# Reading a minibinder interface on an MnmC-like methyltransferase domain

A proline, its ring offering a nonpolar surface next to a charged aspartate, marks this site on an MnmC-like methyltransferase domain-containing protein from Alphaproteobacteria. A 67-residue minibinder meets the site with two helices. All structures and outcomes described here are computed, and none has been measured.

Target sequence: MTTPFQSKSEDQTRQDKLTWREGDMPYSEEFGDFYYSQADGRAESRHVFLAGNGLPERFVPASLFTIGELGFGTGLNFLETWEAWDAAAAEGAELVFHTFELNLLEPAAMERALSAWPDLTERTNRLVSAWPTHPEGDVELVFCEGAKTVRLHVHHGLAREVMPDMRFKADAWYLDGFAPSRNPEMWSADLLAIVAEKTVDGGTFATYSAAGWVRRNLQAAGFEVEKRPGHSGKRDMSVGRLIG

Starting binder: MTDEEIVKAAEVKYERAQRELREQQAYIMKNGATPESMKRYKELEQQARADRKEYYQDIARAWRAAH

The two are predicted to dock like this:
Amino acid sequence: MTTPFQSKSEDQTRQDKLTWREGDMPYSEEFGDFYYSQADGRAESRHVFLAGNGLPERFVPASLFTIGELGFGTGLNFLETWEAWDAAAAEGAELVFHTFELNLLEPAAMERALSAWPDLTERTNRLVSAWPTHPEGDVELVFCEGAKTVRLHVHHGLAREVMPDMRFKADAWYLDGFAPSRNPEMWSADLLAIVAEKTVDGGTFATYSAAGWVRRNLQAAGFEVEKRPGHSGKRDMSVGRLIG
Amino acid sequence: MTDEEIVKAAEVKYERAQRELREQQAYIMKNGATPESMKRYKELEQQARADRKEYYQDIARAWRAAH
């Protein structure tokens, strides 16, 4: 178990979604701005992915709620969702979280990334302690909080290859892959059609991408798409629902 | 106060608590831990967790009151 003051000795700059500055603070390489001017990762998770999908409000009446996610990363969206679930859901309810990740992180990397938010330490420790030391294949974890259940299914592989044979329907989707310019395959018409197939009638999605071709692919898959202001008034985000 | 105003106030409080906690963490990482700085850190951590819980609970209460 790692304390929030345990520091990795390496200070790195990267060109991916999770780049590091001093003190392990998230930084947006795309904007070239310090964290304060671009995104608080947790506030972005709440604004785009939770609020964009009508969460936690939709948790309140649910006995079962299913979320799909493209791109698990460090697990930040999952932890934020778990916090909201625990606070809002009824006793006896179950959250099922299906996420698709090509590159599973080792527990130490997850710990480092999540140490930026010390008030998540308790849930971070539960996730990391349950995470495989050398992840190979899928990760399936179950967490109980009193009478509430959270099931995490991390599907290892390319979402386009793994998802088609699965039998689930999501109430909400977090489309949190790399930017469309960096990873257009994650936003392809074929993949988004599969996402729609794995969505309940009236089920939702949210993404921080507002690129026109991404919006068109979502529309072609059957979603009604709306642009909304992004976090802190920055770039627009996209939300929508499946038109049944 | 309306339910919407209560939720917004809780959100502002939670965001401030998050910022203060991260600033204290950064201060300790730069200057080293002392009994005083660790006490403040623990207080801010407890406050941030309480404010987060209250924020989400306020959203749930507002939803129940409207439905």

Each variant carries mutations in the parent sequence, meaning the best binder so far.

## The target's Arg46 and Pro118

Binder Tyr14 hydrogen-bonds to target Arg42 and rests on Arg46, while binder Gln25 touches target Pro118 and hydrogen-bonds to the Ser115 backbone. What do Y14M and Q25I do?

Result: The predicted effect is positive, and this variant becomes the parent sequence. Met14 keeps the contact with target Arg46, and Ile25 the one with Pro118. Nonpolar packing may make up for the lost hydrogen bonds, but neither mutation can be credited alone.

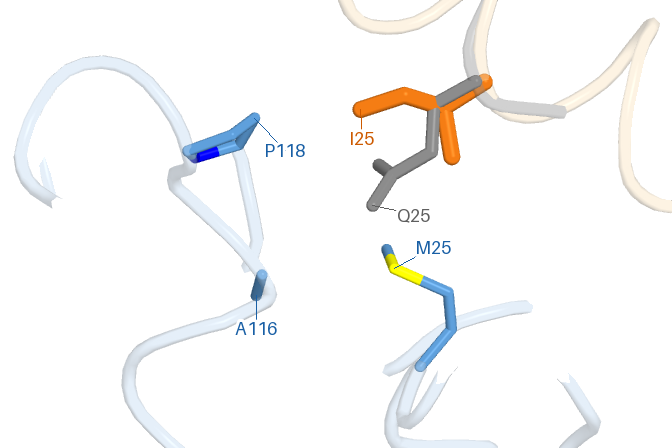
Q25I near target Met25, Ala116 and Pro118, with the old binder laid onto the new pose (old side chain gray, new orange, target blue). The close-ups each come from a single predicted structure, whose polar contacts are dashed; a bond that most other predictions lack is treated as absent in the text.

## Along the second helix

Binder Glu45 lies against target Pro118 and Asp119, and binder Ile59 against target Pro56 and Glu57. How do E45S and I59Y fare?

Result: The variant is expected to be a weaker binder. Its pose differs, with Ser45 only grazing target Asp119 and Tyr59 meeting target Glu57 and Val60. The larger ring may fit poorly where isoleucine sat.

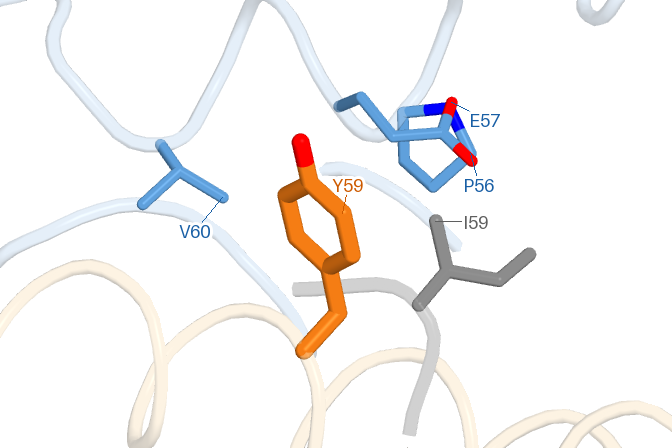
I59Y beside target Pro56, Glu57 and Val60.

Binder Arg64 touches target Val60 and hydrogen-bonds to the Ala88 backbone. What if E45S is paired with R64K instead?

Result: The calculation sees little difference, so the parent sequence stays. Ser45 hydrogen-bonds to the backbone of target Pro118 and Asp119, Lys64 keeps only Val60, and the first helix gains contacts with target Trp20 and Asp40. Serine's tolerance here suggests that I59Y was the previous variant's problem.

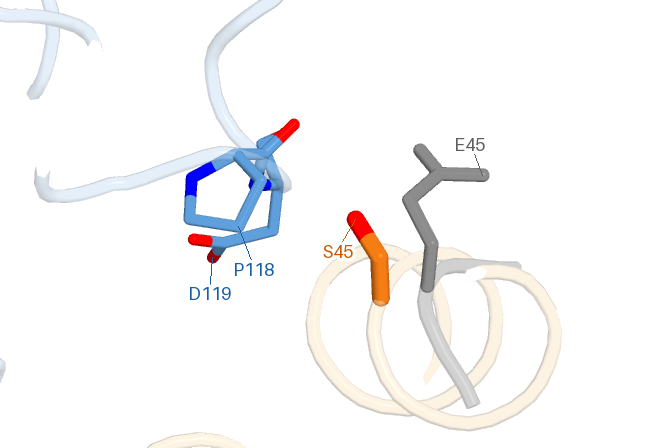
E45S beside target Pro118 and Asp119.

Binder Arg49 brushes target Asp119, and binder Ala60 sits against target Ala88. What follows from R49E with A60R?

Result: By the model, this variant is far less likely to bind, and no reliable pose emerges. Glutamate may repel the aspartate, arginine may crowd a close approach between helices, or both.

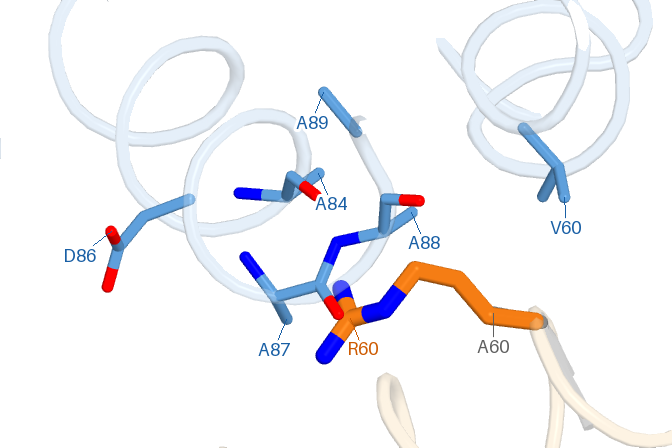
A60R laid onto the parent's pose, near target Val60, Ala84, Ala87 and Ala88.

Binder Arg52 forms salt bridges with target Glu83 and Asp119, close to Arg42. Binder Tyr56 nestles among target Arg46, Leu50, Pro56, Glu83 and Ala84 and hydrogen-bonds to Glu80. What is the effect of R52M with Y56F?

Result: The pair is strongly disfavored by the calculation, which cannot place the binder with confidence. Phenylalanine lacks the hydroxyl that reaches target Glu80, a plausible cost, though methionine's share is unknown.

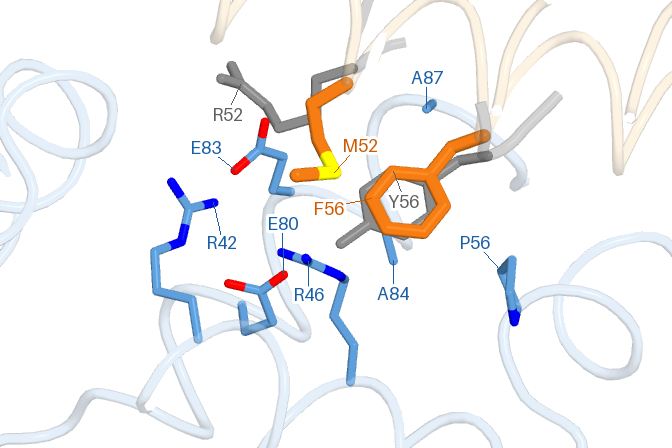
R52M and Y56F among target residues including Arg42, Pro56, Glu80 and Glu83.

How do the same two positions respond to R52P and Y56M?

Result: The predicted effect is strongly negative, with no dependable pose. Proline probably disturbs the binder's helix, and methionine offers neither the ring nor the hydroxyl of tyrosine.

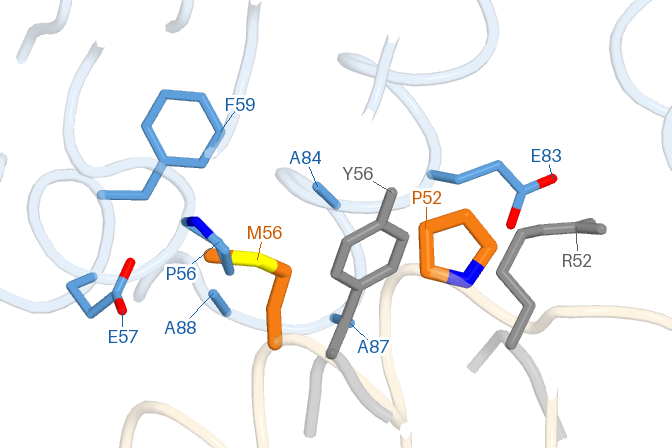
R52P and Y56M laid onto the parent's pose, near target Pro56, Glu83 and Ala84.

Binder Ala48 touches target Asp119, and binder Trp63 covers target Glu57, Val60 and Pro61. What happens with A48Y and W63E?

Result: A much weaker binder is expected, and its placement is uncertain. Tyrosine may be too bulky at position 48, while glutamate replaces a broad ring with a negative charge near target Glu57. Either could account for the loss.

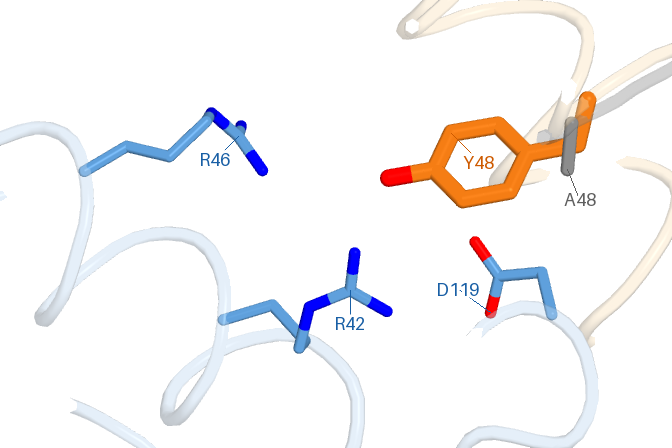
A48Y laid onto the parent's pose, near target Arg42, Arg46 and Asp119.

## The first helix and its neighbors

Binder Met14 rests on target Arg46, and binder Leu21 on target Pro118. How does a variant with M14Q and L21Y compare?

Result: It is less likely to bind, by the model. Gln14 has no lasting contact, Tyr21 meets target Asp119, and the pose shifts. Binder Ile25 leaves target Pro118, and binder Arg52 nears target Arg46, so lost packing and charge repulsion may both contribute.

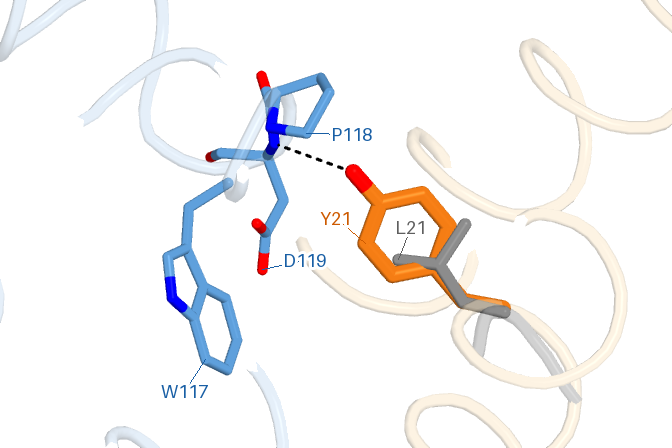
L21Y near target Trp117, Pro118 and Asp119, with the old binder laid onto the new pose.

Binder Leu21 touches target Pro118, and binder Tyr56 hydrogen-bonds to target Glu80. What about L21V with Y56F?

Result: The calculation heavily disfavors this variant and gives no trustworthy pose. Both variants containing Y56F fare badly, which points toward the hydroxyl, although the mutation is never tested alone.

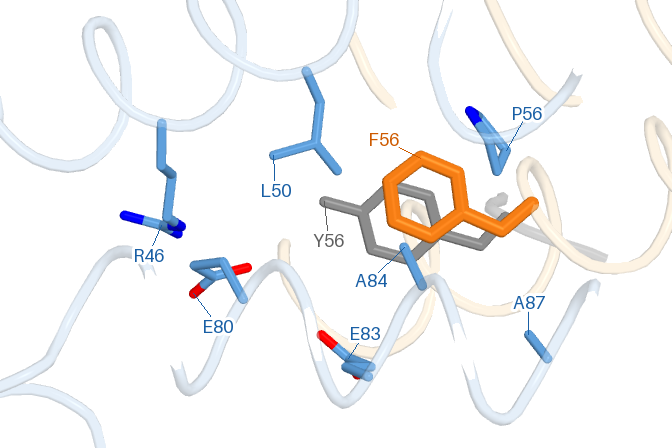
Y56F among target residues including Leu50, Pro56, Glu80 and Glu83.

Binder Glu15 lightly touches target Arg46, and binder Glu45 contacts target Pro118 and Asp119. What comes of reversing both charges with E15R and E45R?

Result: Binding is far less likely, by the model, and the pose is unresolved. Arg15 may repel target Arg46. Charge alone would suit Arg45 beside target Asp119, so its part is unclear.

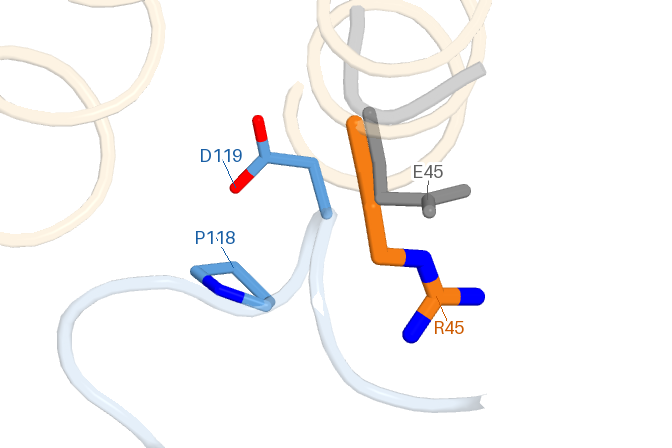
E45R beside target Pro118 and Asp119.

## The target's Val60, Glu83 and Ala88

Binder Trp63 spreads over target Glu57, Val60 and Pro61. What does W63Y do by itself?

Result: The predicted effect is about neutral, and tryptophan stays. Tyr63 reaches the same residues, suggesting that either aromatic ring can cover this patch.

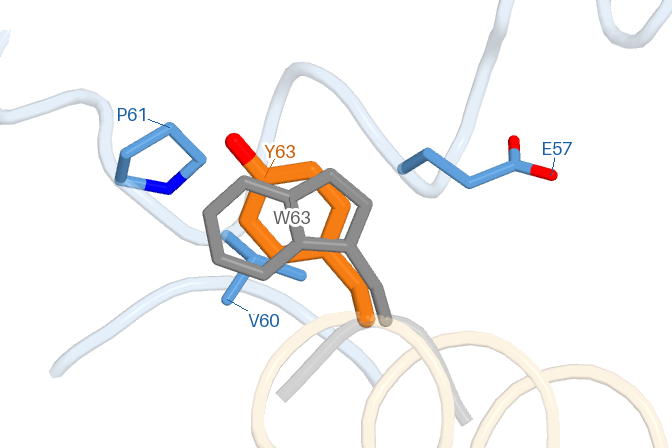
W63Y against target Glu57, Val60 and Pro61.

The methyl group of binder Ala60 meets target Ala88. How does A60K fare?

Result: This variant is expected to be a far weaker binder, with no credible pose. A long, charged side chain probably cannot fit where the helices come close, which would also explain the variant containing A60R.

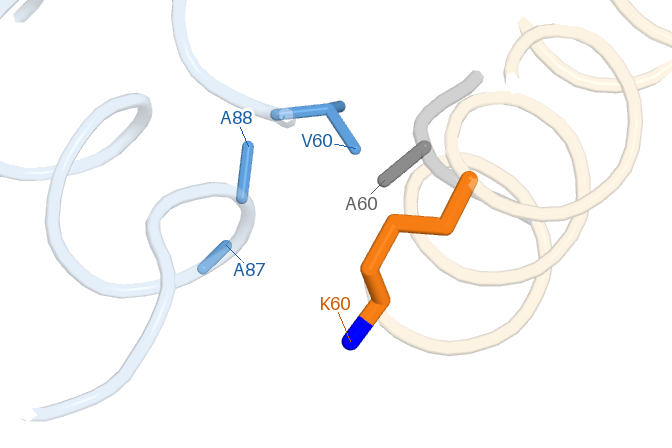
A60K near target Val60, Ala87 and Ala88.

Binder Arg52 pairs with target Glu83 and Asp119, hydrogen-bonds to the latter's backbone and lies against target Arg42. What is the effect of R52T?

Result: It is strongly favored by the calculation and joins the parent sequence. Thr52 simply touches target Glu83. Removing a bulky positive group beside target Arg42 may outweigh the lost salt bridges. Methionine and proline removed that charge too, but both came with a mutation of binder Tyr56.

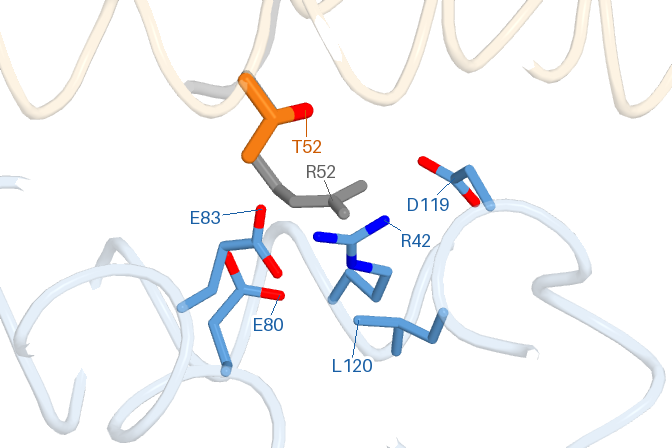
R52T among target Arg42, Glu80, Glu83, Asp119 and Leu120.

Binder Ala66, near the chain's end, has no regular contact with the target. What does A66S do?

Result: The variant is about as likely to bind, by the model, and is not kept. Ser66 also has no steady partner, which probably explains the tie.

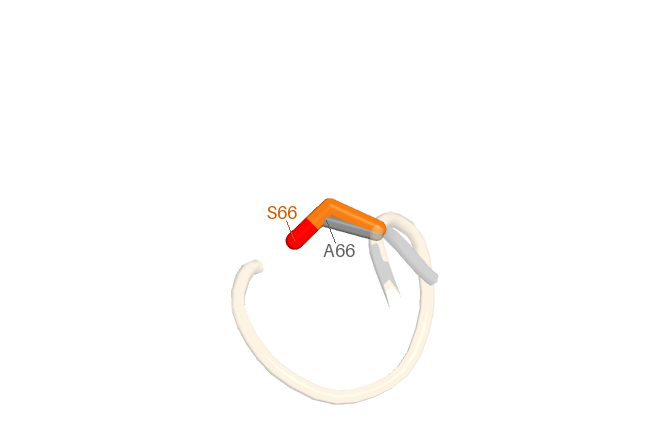
A66S, with no target residue close enough to be drawn.

## The target's Phe5 and Pro118

Binder Leu21 now contacts target Pro118 and Asp119, and binder Ile25 also rests on Pro118. What happens with L21A and I25Q?

Result: A stronger binder is expected, and both mutations are carried forward. Ala21 still touches target Pro118, joined by binder Arg22. Gln25 lies against target Phe5 and Pro118 and hydrogen-bonds to the Ser115 backbone. A smaller residue at 21 may let the helix settle closer. Since opposite swaps at 25 each appear in a favored pair, glutamine's own contribution is uncertain.

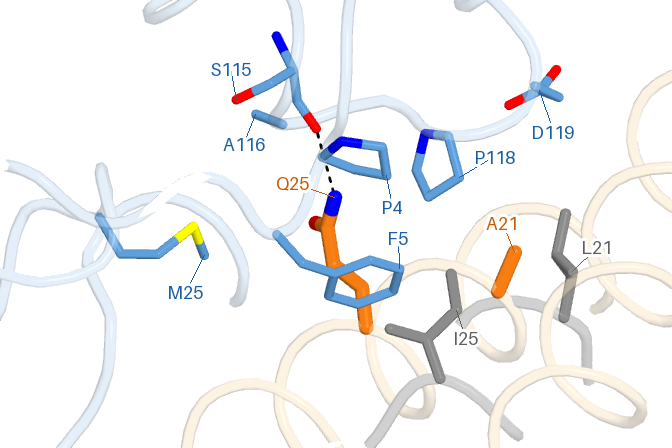
L21A and I25Q near target residues including Phe5, Ser115, Pro118 and Asp119.

Binder Ile28 and Met38 both touch target Phe5. How do I28T and M38F compare?

Result: The calculation has no clear preference, and the parent sequence stands. Neither new side chain holds a contact, so this packing seems to contribute little.

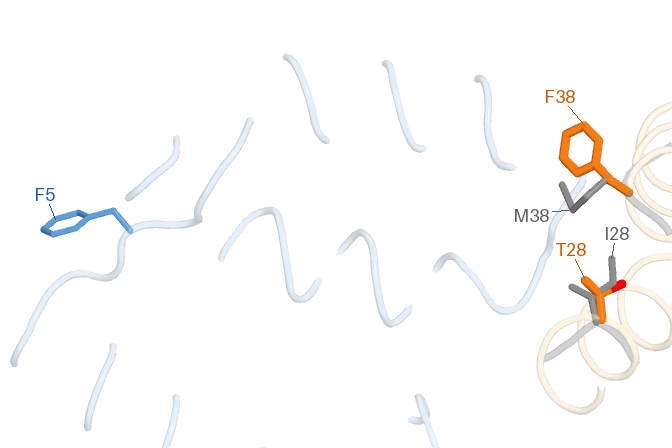
I28T and M38F near target Phe5.

## What the interface asks of a binder

The best design overall differs from the start by Y14M, L21A and R52T. It is expected to be a far stronger binder, and its interface is predicted with confidence.

Final sequence: MTDEEIVKAAEVKMERAQREAREQQAYIMKNGATPESMKRYKELEQQARADTKEYYQDIARAWRAAH

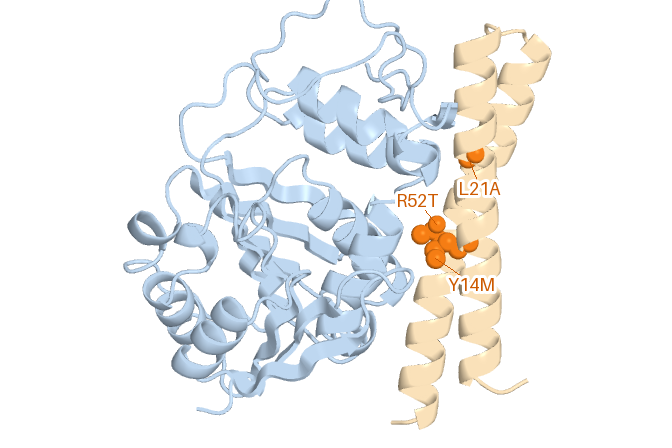
The final complex, with the target pale blue, the binder pale orange and side chains that differ from the start as orange spheres.

On the binder's second helix, the predictions favor threonine over arginine at 52, alanine at 60 facing target Ala88, and tryptophan or tyrosine at 63 over target Val60 and Pro61. Single mutations support each of these. Paired mutations also point to tyrosine at 56, with its ring against target Leu50 and Pro56 and its hydroxyl reaching Glu80.

On the first helix, where all the evidence comes from pairs, the favored design sets Met14 and Glu15 against target Arg46, for packing and a salt bridge. It places the small Ala21 on target Pro118 and Gln25 within hydrogen-bonding reach of the target's Ser115 backbone.

The predictions argue most directly against long, positive side chains at binder positions 52 and 60. More tentatively, they disfavor proline within the second helix, bulky rings at 21, 48 or 59, and charges that face a like charge on the target.